# Side-chain swaps in a minibinder against a cupin domain-containing protein

The target was a cupin domain-containing protein from a Xanthomonadales bacterium.

Target sequence, possibly a single domain of the protein: MSAEIEQVLTQLLGDAADQLEPRCRPEPARRLALWQRIEQDVGFADEHRHLPAAGGDWRVLREGVLLKLLQRDDASGQAHYLVRYSAGSGFPRHPQRTVEECLLVAGDLRIGDVEMRVGDLQVALPGTEHGPLLSRHGALVYVRGVLGQVPTQRADPPDPL

Starting binder sequence: SKPTKKWYEKLLKKVQKEIEKVASQIKILEAEGKDEEKLERAKRLYRKLKRVEKILKEVIAEQ

This is the structural model for those sequences.
Amino acid sequence: MSAEIEQVLTQLLGDAADQLEPRCRPEPARRLALWQRIEQDVGFADEHRHLPAAGGDWRVLREGVLLKLLQRDDASGQAHYLVRYSAGSGFPRHPQRTVEECLLVAGDLRIGDVEMRVGDLQVALPGTEHGPLLSRHGALVYVRGVLGQVPTQRADPPDPL
Amino acid sequence: SKPTKKWYEKLLKKVQKEIEKVASQIKILEAEGKDEEKLERAKRLYRKLKRVEKILKEVIAEQ
């Protein structure tokens, strides 16, 4: 069953093609590429939101450490995000003010005295110290917690691990 | 390149007109307050059309 957005776009594309001189029309391959770009970046399903693993809006959290925002509630700051550590990078020991959940998705990560394994979850509790964090060869970490301000310095998407 | 740019610009204008239509439908549905599912579908369509608008502006800039 075609989604509502797909039906609307099909109509609009047809109307545009019919209303201009043939020489104004992009080649069929270019029109198909536009359709595919819309499908990939926007999606036609109304029921789900898809965030591709590749690309995205990466920001510099600190030297060697990038953050990709997945979702954030602007009122409370509750967020889901990825953190990518380059090899040899980390994050200093810091006080924890709110609950933060860290899941190691890929690579290696040591948090304090704990060597995380891929799939491990660490829950940082308020009133405790968290870290230091160190990745020897690089890491990808999924984080759920409060993100007060999204970093403003943009970065190119990192290569996969 | 300029002739095909006109095609993309025409499509952009049609998308923008559809965005205005859906925005008006949302206002009506909010005022009526009767069909939460229909309102949510309209809001999702609006958000997707805005993303299509962004893509078309990028494509036009690439021409």

All structures and effects on binding described here were predicted by computer, and none was measured in a laboratory.

Round 1. The binder received tryptophan in place of Tyr8, phenylalanine in place of Arg44, glutamine in place of Leu49 and leucine in place of Glu62. On the target, Tyr8 had touched Pro26 and Leu34, Arg44 had grazed Asp46, Leu49 had rested on Ile5, and Glu62 had formed a salt bridge with Arg37. The variant ranked far lower than the start, which remained the working design. It could not be placed reliably on the target; lost hydrophobic packing and the lost salt bridge may both have contributed.

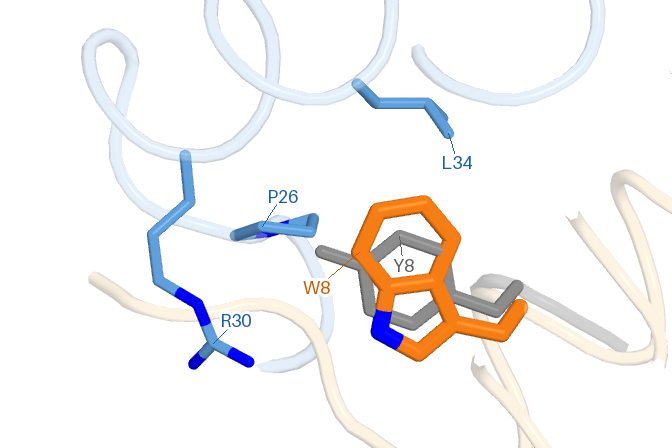
Tryptophan in place of Tyr8 near target Pro26, Arg30 and Leu34, with the old side chain gray, the new one orange and target residues blue. The close-ups each come from a single predicted structure, whose polar contacts are dashed; the discussion ignores those that don't recur across predictions.

Round 2. Glutamate went in place of both Pro3 and Trp7, and valine in place of Ile55. Pro3 had touched target Cys24, Trp7 had lain among target Leu13, Ala16, Leu20, Arg25, Pro26 and Arg31, and Ile55 had met target Arg37, Ile38 and Asp41. These swaps were predicted to impair binding severely and were dropped. No dependable complex emerged, plausibly because a charge at position 7 was costly in such nonpolar surroundings.

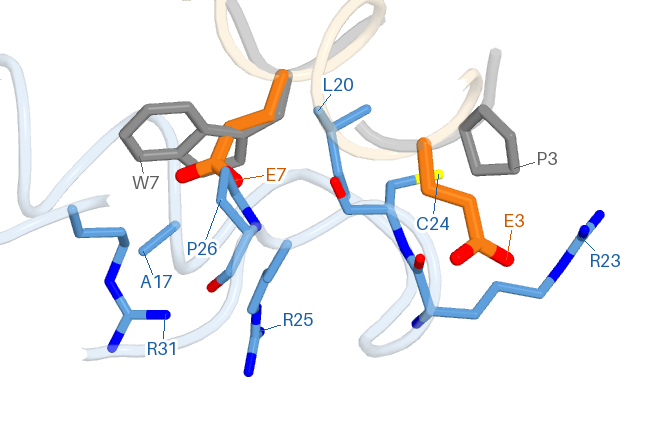
Glutamate in place of Trp7 and Pro3, near target Leu20, Cys24, Pro26 and Arg31.

Round 3. The only swap was phenylalanine in place of Trp7, the first-helix residue that reached from target Leu13 and Leu20 to Arg25 and Arg31. The variant ranked higher and became the working design. Phe7 kept target Leu13, Ala16, Leu20 and Pro26, added Ala17 and left both arginines, suggesting that the smaller ring sat better in the nonpolar part of the site. Binder Thr4 shifted from target Pro26 toward Arg30, and binder Glu18 reached target Leu12.

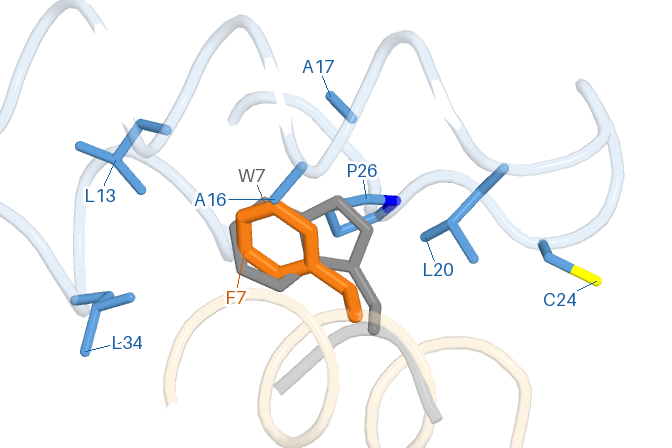
Phenylalanine in place of Trp7, among target Leu13, Ala16, Ala17, Leu20 and Pro26.

Round 4. The first helix took glutamine in place of Lys10, asparagine in place of Lys14 and serine in place of Glu32. Lys10 had touched target Ala16, Lys14 had met target Asp15 and Ala16 and hydrogen-bonded to Gln19, and Glu32 had no lasting partner. Binding was predicted to improve, and all three swaps were kept. Gln10 lay against target Ala16, Gln19 and Leu20, Asn14 against target Leu12, and both hydrogen-bonded to Gln19, while Ser32 stayed clear. Shorter, neutral amides may have suited this partly hydrophobic edge better than lysines.

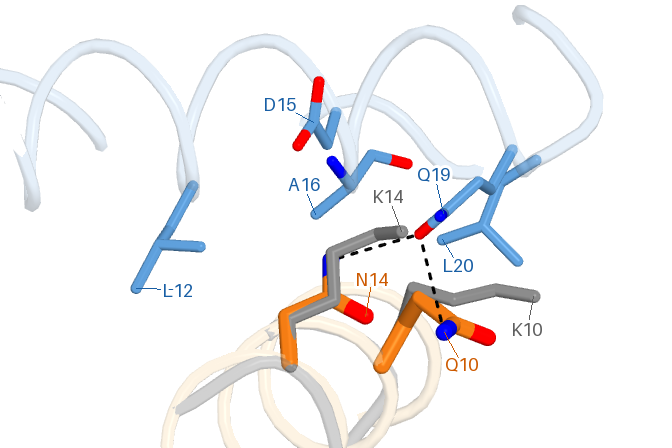
Asparagine in place of Lys14 and glutamine in place of Lys10, beside target Leu12, Ala16, Gln19 and Leu20.

Round 5. This round put phenylalanine in place of Tyr8, serine in place of Glu18, and alanine in place of both Leu49 and Leu56. Tyr8 and Leu56 had shared target Leu34, Glu18 had touched target Val8 and Leu12, and Leu49 had covered target Ile5. Ranking far lower, the variant was set aside. Its position on the target was uncertain, but trimming two leucines probably removed packing needed by the interface or by the binder's own fold.

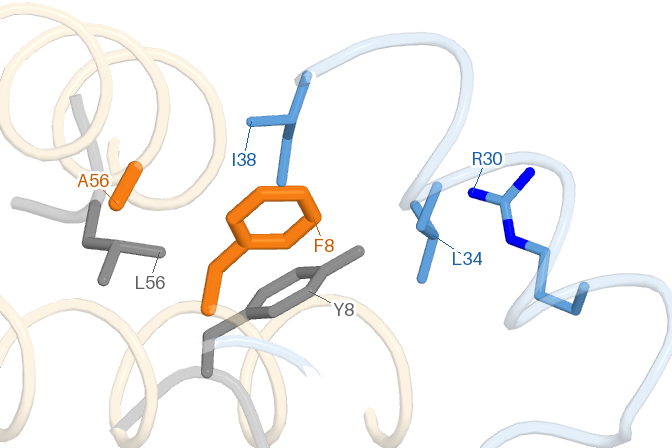
Phenylalanine in place of Tyr8 and alanine in place of Leu56, near target Arg30, Leu34 and Ile38.

Round 6. Tryptophan returned in place of Phe7, and lysine in place of both Gln10 and Asn14. Phe7 had occupied the patch around target Leu13, Ala17 and Leu20, and both amides had bonded to target Gln19. The reversal ranked far lower and was not kept. Trp7 again reached target Arg25 and Arg31, giving up Ala16 and Ala17. Both lysines still hydrogen-bonded to target Gln19, so the difference may have lain in packing, including the loss of target Leu12 by binder positions 14 and 18.

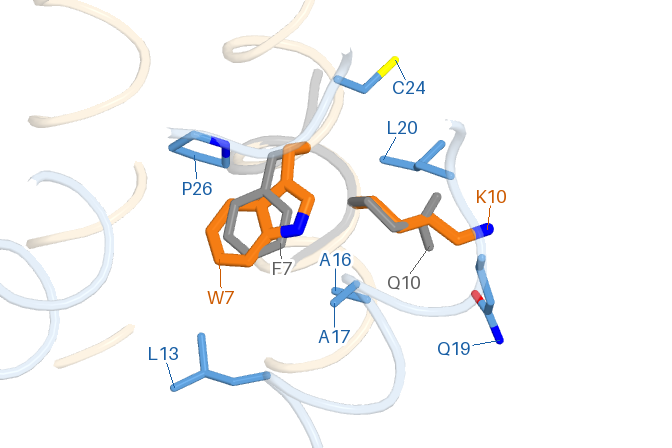
Tryptophan in place of Phe7 and lysine in place of Gln10, with target Ala16, Ala17, Gln19 and Leu20.

Round 7. The swaps were histidine in place of Phe7, tyrosine in place of Arg41 and alanine in place of Val52. Phe7 had covered its nonpolar patch, while on the second helix Arg41 had paired with target Glu4 and Val52 had rested on target Leu9 and Ile38. They were predicted to impair binding greatly, so the working design stood. No trustworthy arrangement was found, and a more polar ring, a broken salt bridge or a cavity at position 52 could each have mattered.

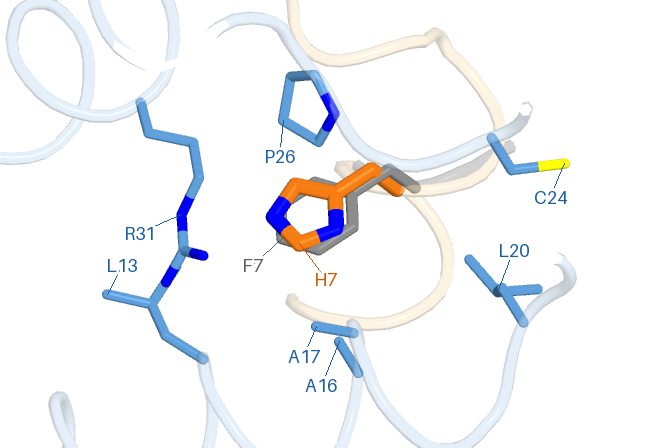
Histidine in place of Phe7, among target Leu13, Ala17, Leu20 and Pro26.

Round 8. Phenylalanine was tried in place of Pro3, which had touched target Cys24 from the start of the first helix. The ranking hardly moved, and proline stayed. Phe3 reached target Arg23 as well as Cys24, but extra contact at this end of the interface apparently added little.

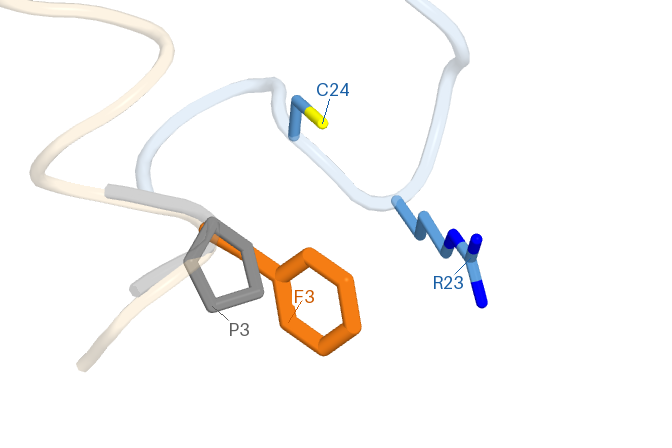
Phenylalanine in place of Pro3, beside target Arg23 and Cys24.

Round 9. The binder took tyrosine in place of Phe7, valine in place of Glu18, phenylalanine in place of Arg41 and leucine in place of Lys48. On the target, Phe7 had occupied the Leu13 patch, Glu18 had touched Val8 and Leu12, Arg41 had paired with Glu4, and Lys48 had hydrogen-bonded to the backbone of Gly43 and Ala45. This combination ranked far lower and was discarded. Tyr7 bonded to the backbone of target Leu13, and Val18 only brushed target Leu12. Phe41 and Leu48 still touched the target, but could not supply the old salt bridge and hydrogen bonds, a possible source of the decline.

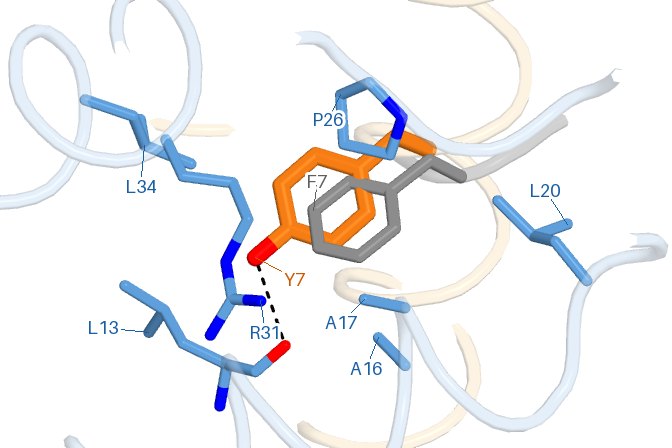
Tyrosine in place of Phe7, with target Leu13, Leu20, Pro26 and Arg31.

Round 10. Methionine went in place of Lys6, tryptophan in place of Phe7, isoleucine in place of Leu11 and aspartate in place of Glu18. Lys6 had touched target Cys24, close to the similarly charged Arg23, and the other three had lined the target surface that includes Val8, Leu12, Leu13 and Leu20. The prediction was for greatly impaired binding, and none was retained. There was no reliable complex to inspect, though a bulkier ring one turn from a beta-branched residue may have spoiled the fit.

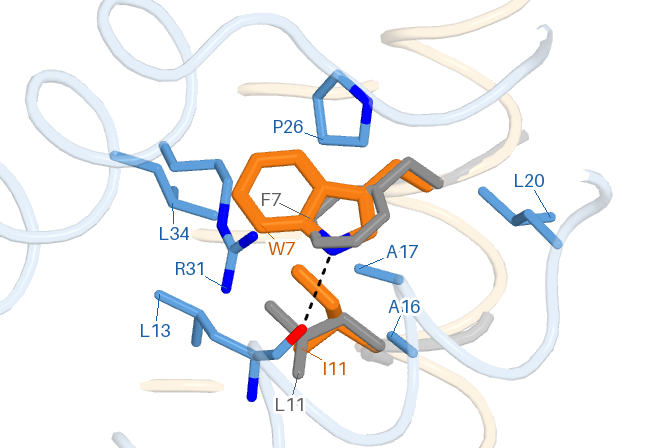
Tryptophan in place of Phe7 and isoleucine in place of Leu11, near target Leu13, Ala16, Leu20 and Leu34.

Round 11. This round combined phenylalanine in place of Pro3, valine in place of Thr4, glutamine in place of Glu18 and valine in place of Ile55. On the target, Pro3 had touched Cys24, Thr4 had skimmed Cys24, Pro26 and Arg30, Glu18 had met Val8 and Leu12, and Ile55 had met Arg37, Ile38 and Asp41. The result ranked higher and took over as the working design. Phe3 added target Arg23, Val4 settled on target Pro26 and Arg30, Gln18 kept the same partners, and Val55 retained only target Asp41. Binder Lys48 gained a backbone hydrogen bond to target Val42 and a salt bridge with Glu47. Removing a hydroxyl and a charge beside nonpolar residues may have helped, although no single swap could be credited.

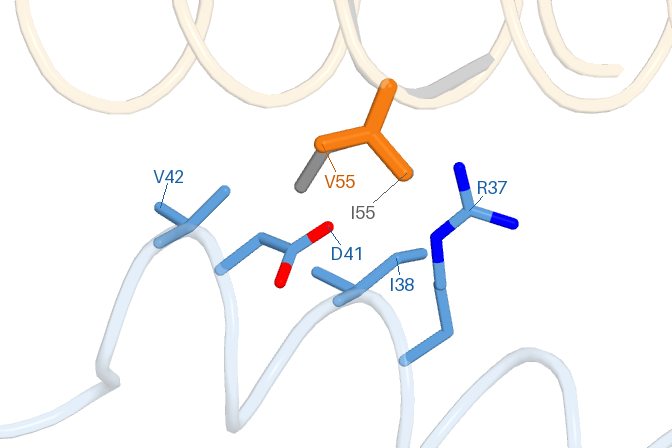
Valine in place of Ile55, near target Arg37, Ile38, Asp41 and Val42.

Round 12. Leucine was put in place of Lys6, isoleucine in place of Phe7 and histidine in place of Arg44. Lys6 had touched target Cys24, Phe7 had spanned the patch from target Leu13 to Pro26, and Arg44 had grazed target Glu47. The variant ranked far lower and went no further. His44 hydrogen-bonded to target Asp46, but Leu6 left target Cys24 and Ile7 missed target Leu13. Binder Tyr8 also lost target Leu34, so perhaps isoleucine could not fill the space of the flat ring.

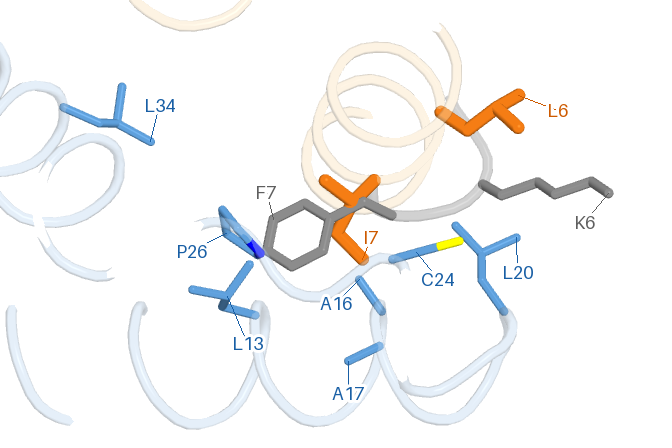
Isoleucine in place of Phe7 and leucine in place of Lys6, with target Leu13, Leu20, Cys24 and Pro26.

Round 13. A single swap put glutamate in place of Lys6, which had rested against target Cys24. It was predicted to impair binding, and lysine remained. Glu6 still touched Cys24, so the local contacts did not explain the result. Far away, binder Lys48 lost its hydrogen bonds to the backbone of target Val42, Gly43 and Ala45 and turned to Ser2 and Asp46, possibly a poorer arrangement.

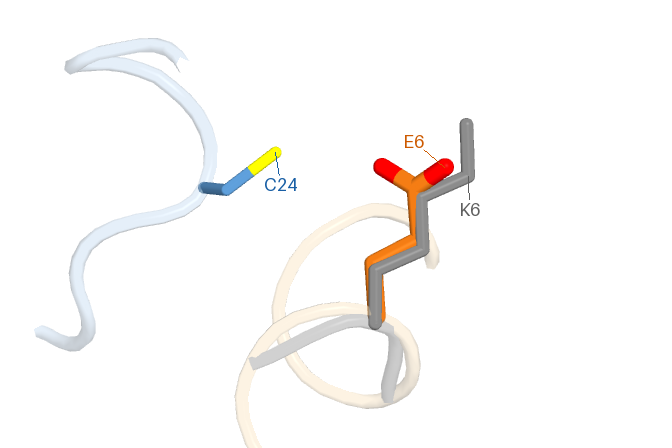
Glutamate in place of Lys6, beside target Cys24.

Round 14. The binder received asparagine in place of Phe3, histidine in place of Arg44, glycine in place of Leu49 and isoleucine in place of Val55. On the target, Phe3 had touched Arg23 and Cys24, Arg44 had brushed Glu47, Leu49 had met Ile5, and Val55 had met Asp41. A far lower ranking left the working design unchanged. No clear binding position emerged. Glycine was the likeliest cause, since it removes a hydrophobic side chain and tends to destabilize helices, but it was not tested alone.

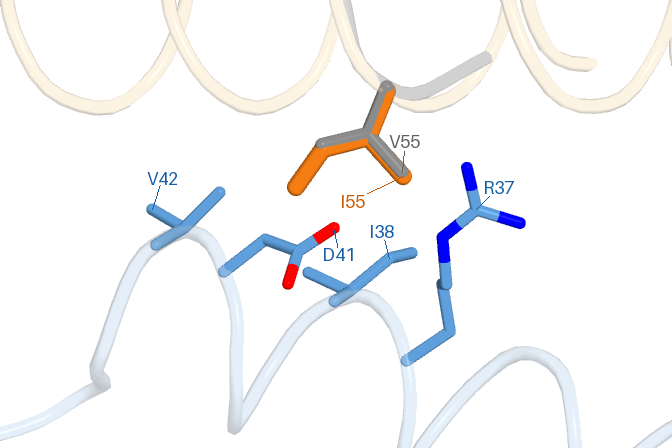
Isoleucine in place of Val55, near target Arg37, Ile38, Asp41 and Val42.

Round 15. Valine went in place of Leu11, arginine in place of Asn14, and glutamine in place of both Glu36 and Arg41. On the target, Leu11 had covered Leu12 and Leu13, Asn14 had met Leu12 and Gln19, Glu36 had sat near the like charge of Asp73, and Arg41 had paired with Glu4. The set was predicted to impair binding sharply and was dropped. Arg14 gained a salt bridge with target Asp15, but Gln41 scarcely reached target Glu4, Val11 lost target Leu12, and binder Phe7 lost target Leu13. These losses seem to have outweighed the new charge pair.

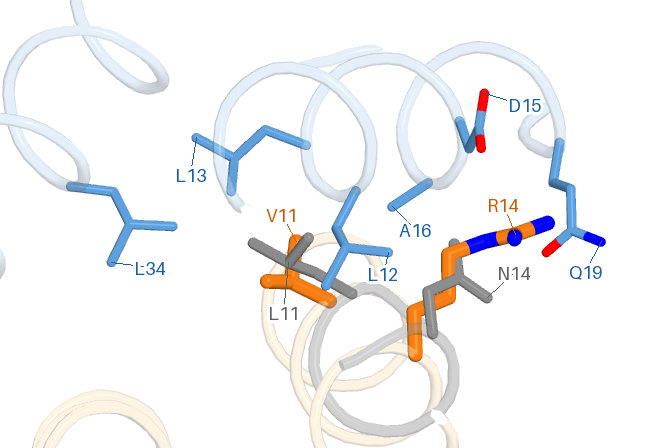
Arginine in place of Asn14 and valine in place of Leu11, with target Leu12, Leu13, Asp15 and Gln19.

Round 16. The swaps were asparagine in place of Phe3, alanine in place of Val15, and isoleucine in place of both Val4 and Glu58. On the target, Phe3 had touched Arg23 and Cys24, Val4 had met Pro26 and Arg30, Val15 had skimmed Leu12, and Glu58 had paired with Arg37 while lying near Asp41. Predicted binding was essentially unchanged, and the swaps were not adopted. Asn3, Ile4 and Ala15 kept their predecessors' partners, while Ile58 only grazed target Arg37. Relief of repulsion from target Asp41 may have offset the lost salt bridge.

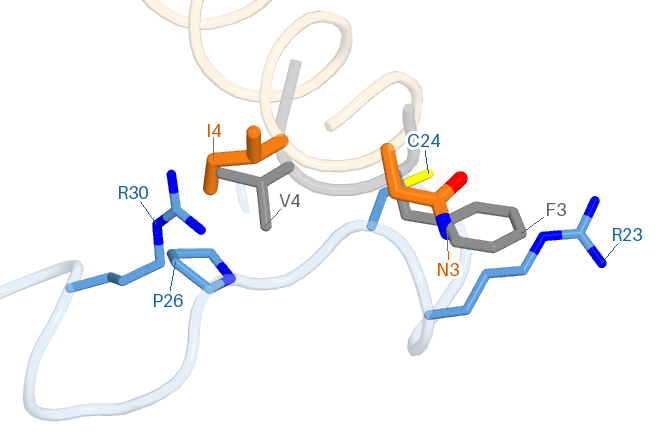
Isoleucine in place of Val4 and asparagine in place of Phe3, beside target Arg23, Cys24, Pro26 and Arg30.

Round 17. Lysine was tried in place of Arg51, which had lain on target Val42 and formed a salt bridge with Glu47. The two designs ranked about level, so arginine stayed. Lys51 kept target Val42, but neither it nor binder Lys48 now paired with target Glu47, suggesting that those salt bridges contributed little.

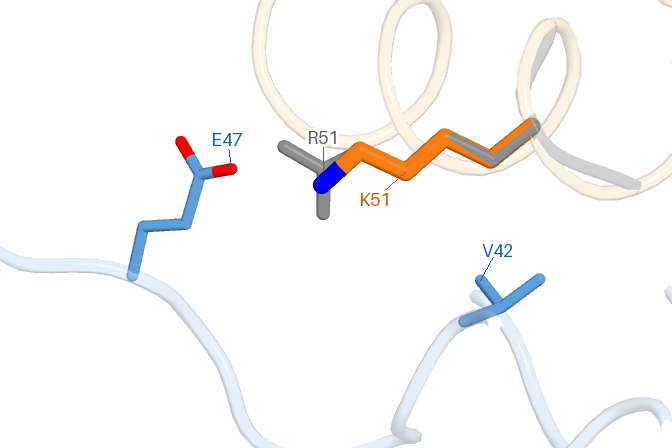
Lysine in place of Arg51, near target Val42 and Glu47.

The best design overall came from round 11 and ranked far higher than the start. It carried Phe7 from round 3, Gln10, Asn14 and Ser32 from round 4, and Phe3, Val4, Gln18 and Val55 from round 11.

Final binder sequence: SKFVKKFYEQLLKNVQKQIEKVASQIKILEASGKDEEKLERAKRLYRKLKRVEKVLKEVIAEQ

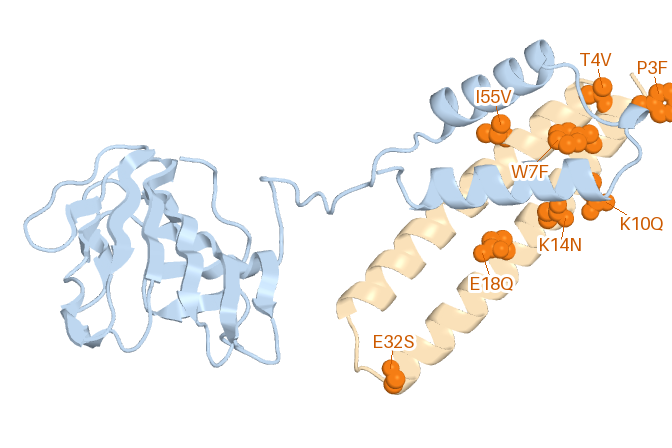
The whole final complex, with the target pale blue, the binder pale orange and the side chains that differ from the start as orange spheres.

On the binder's first helix, the predictions favored phenylalanine at position 7, against target Leu13, Ala16, Ala17, Leu20 and Pro26. It outranked tryptophan directly, while glutamate, histidine, tyrosine and isoleucine appeared there only in combinations that ranked far lower. Around it, the favored design had tyrosine at 8 on target Leu34, leucine at 11 on target Leu12 and Leu13, and a nonpolar side chain at 4 on target Pro26. Neutral amides at 10, 14 and 18 lined target Gln19, Leu12 and Val8. These supporting choices were all judged in groups.

On the second helix, the predictions favored keeping hydrophobic Leu49 and Val52 against target Ile5, Leu9 and Ile38, with Lys48 bonded to the backbone of the target loop, and Arg41 and Glu62 paired with target Glu4 and Arg37, respectively. Binder positions 3, 15, 51 and 58 appeared more tolerant. The predictions argued against glutamate at 6 and, less directly, against shrinking the hydrophobic residues at 11, 49, 52 and 56, making position 49 polar, or replacing the charges at 41 and 48 with nonpolar bulk.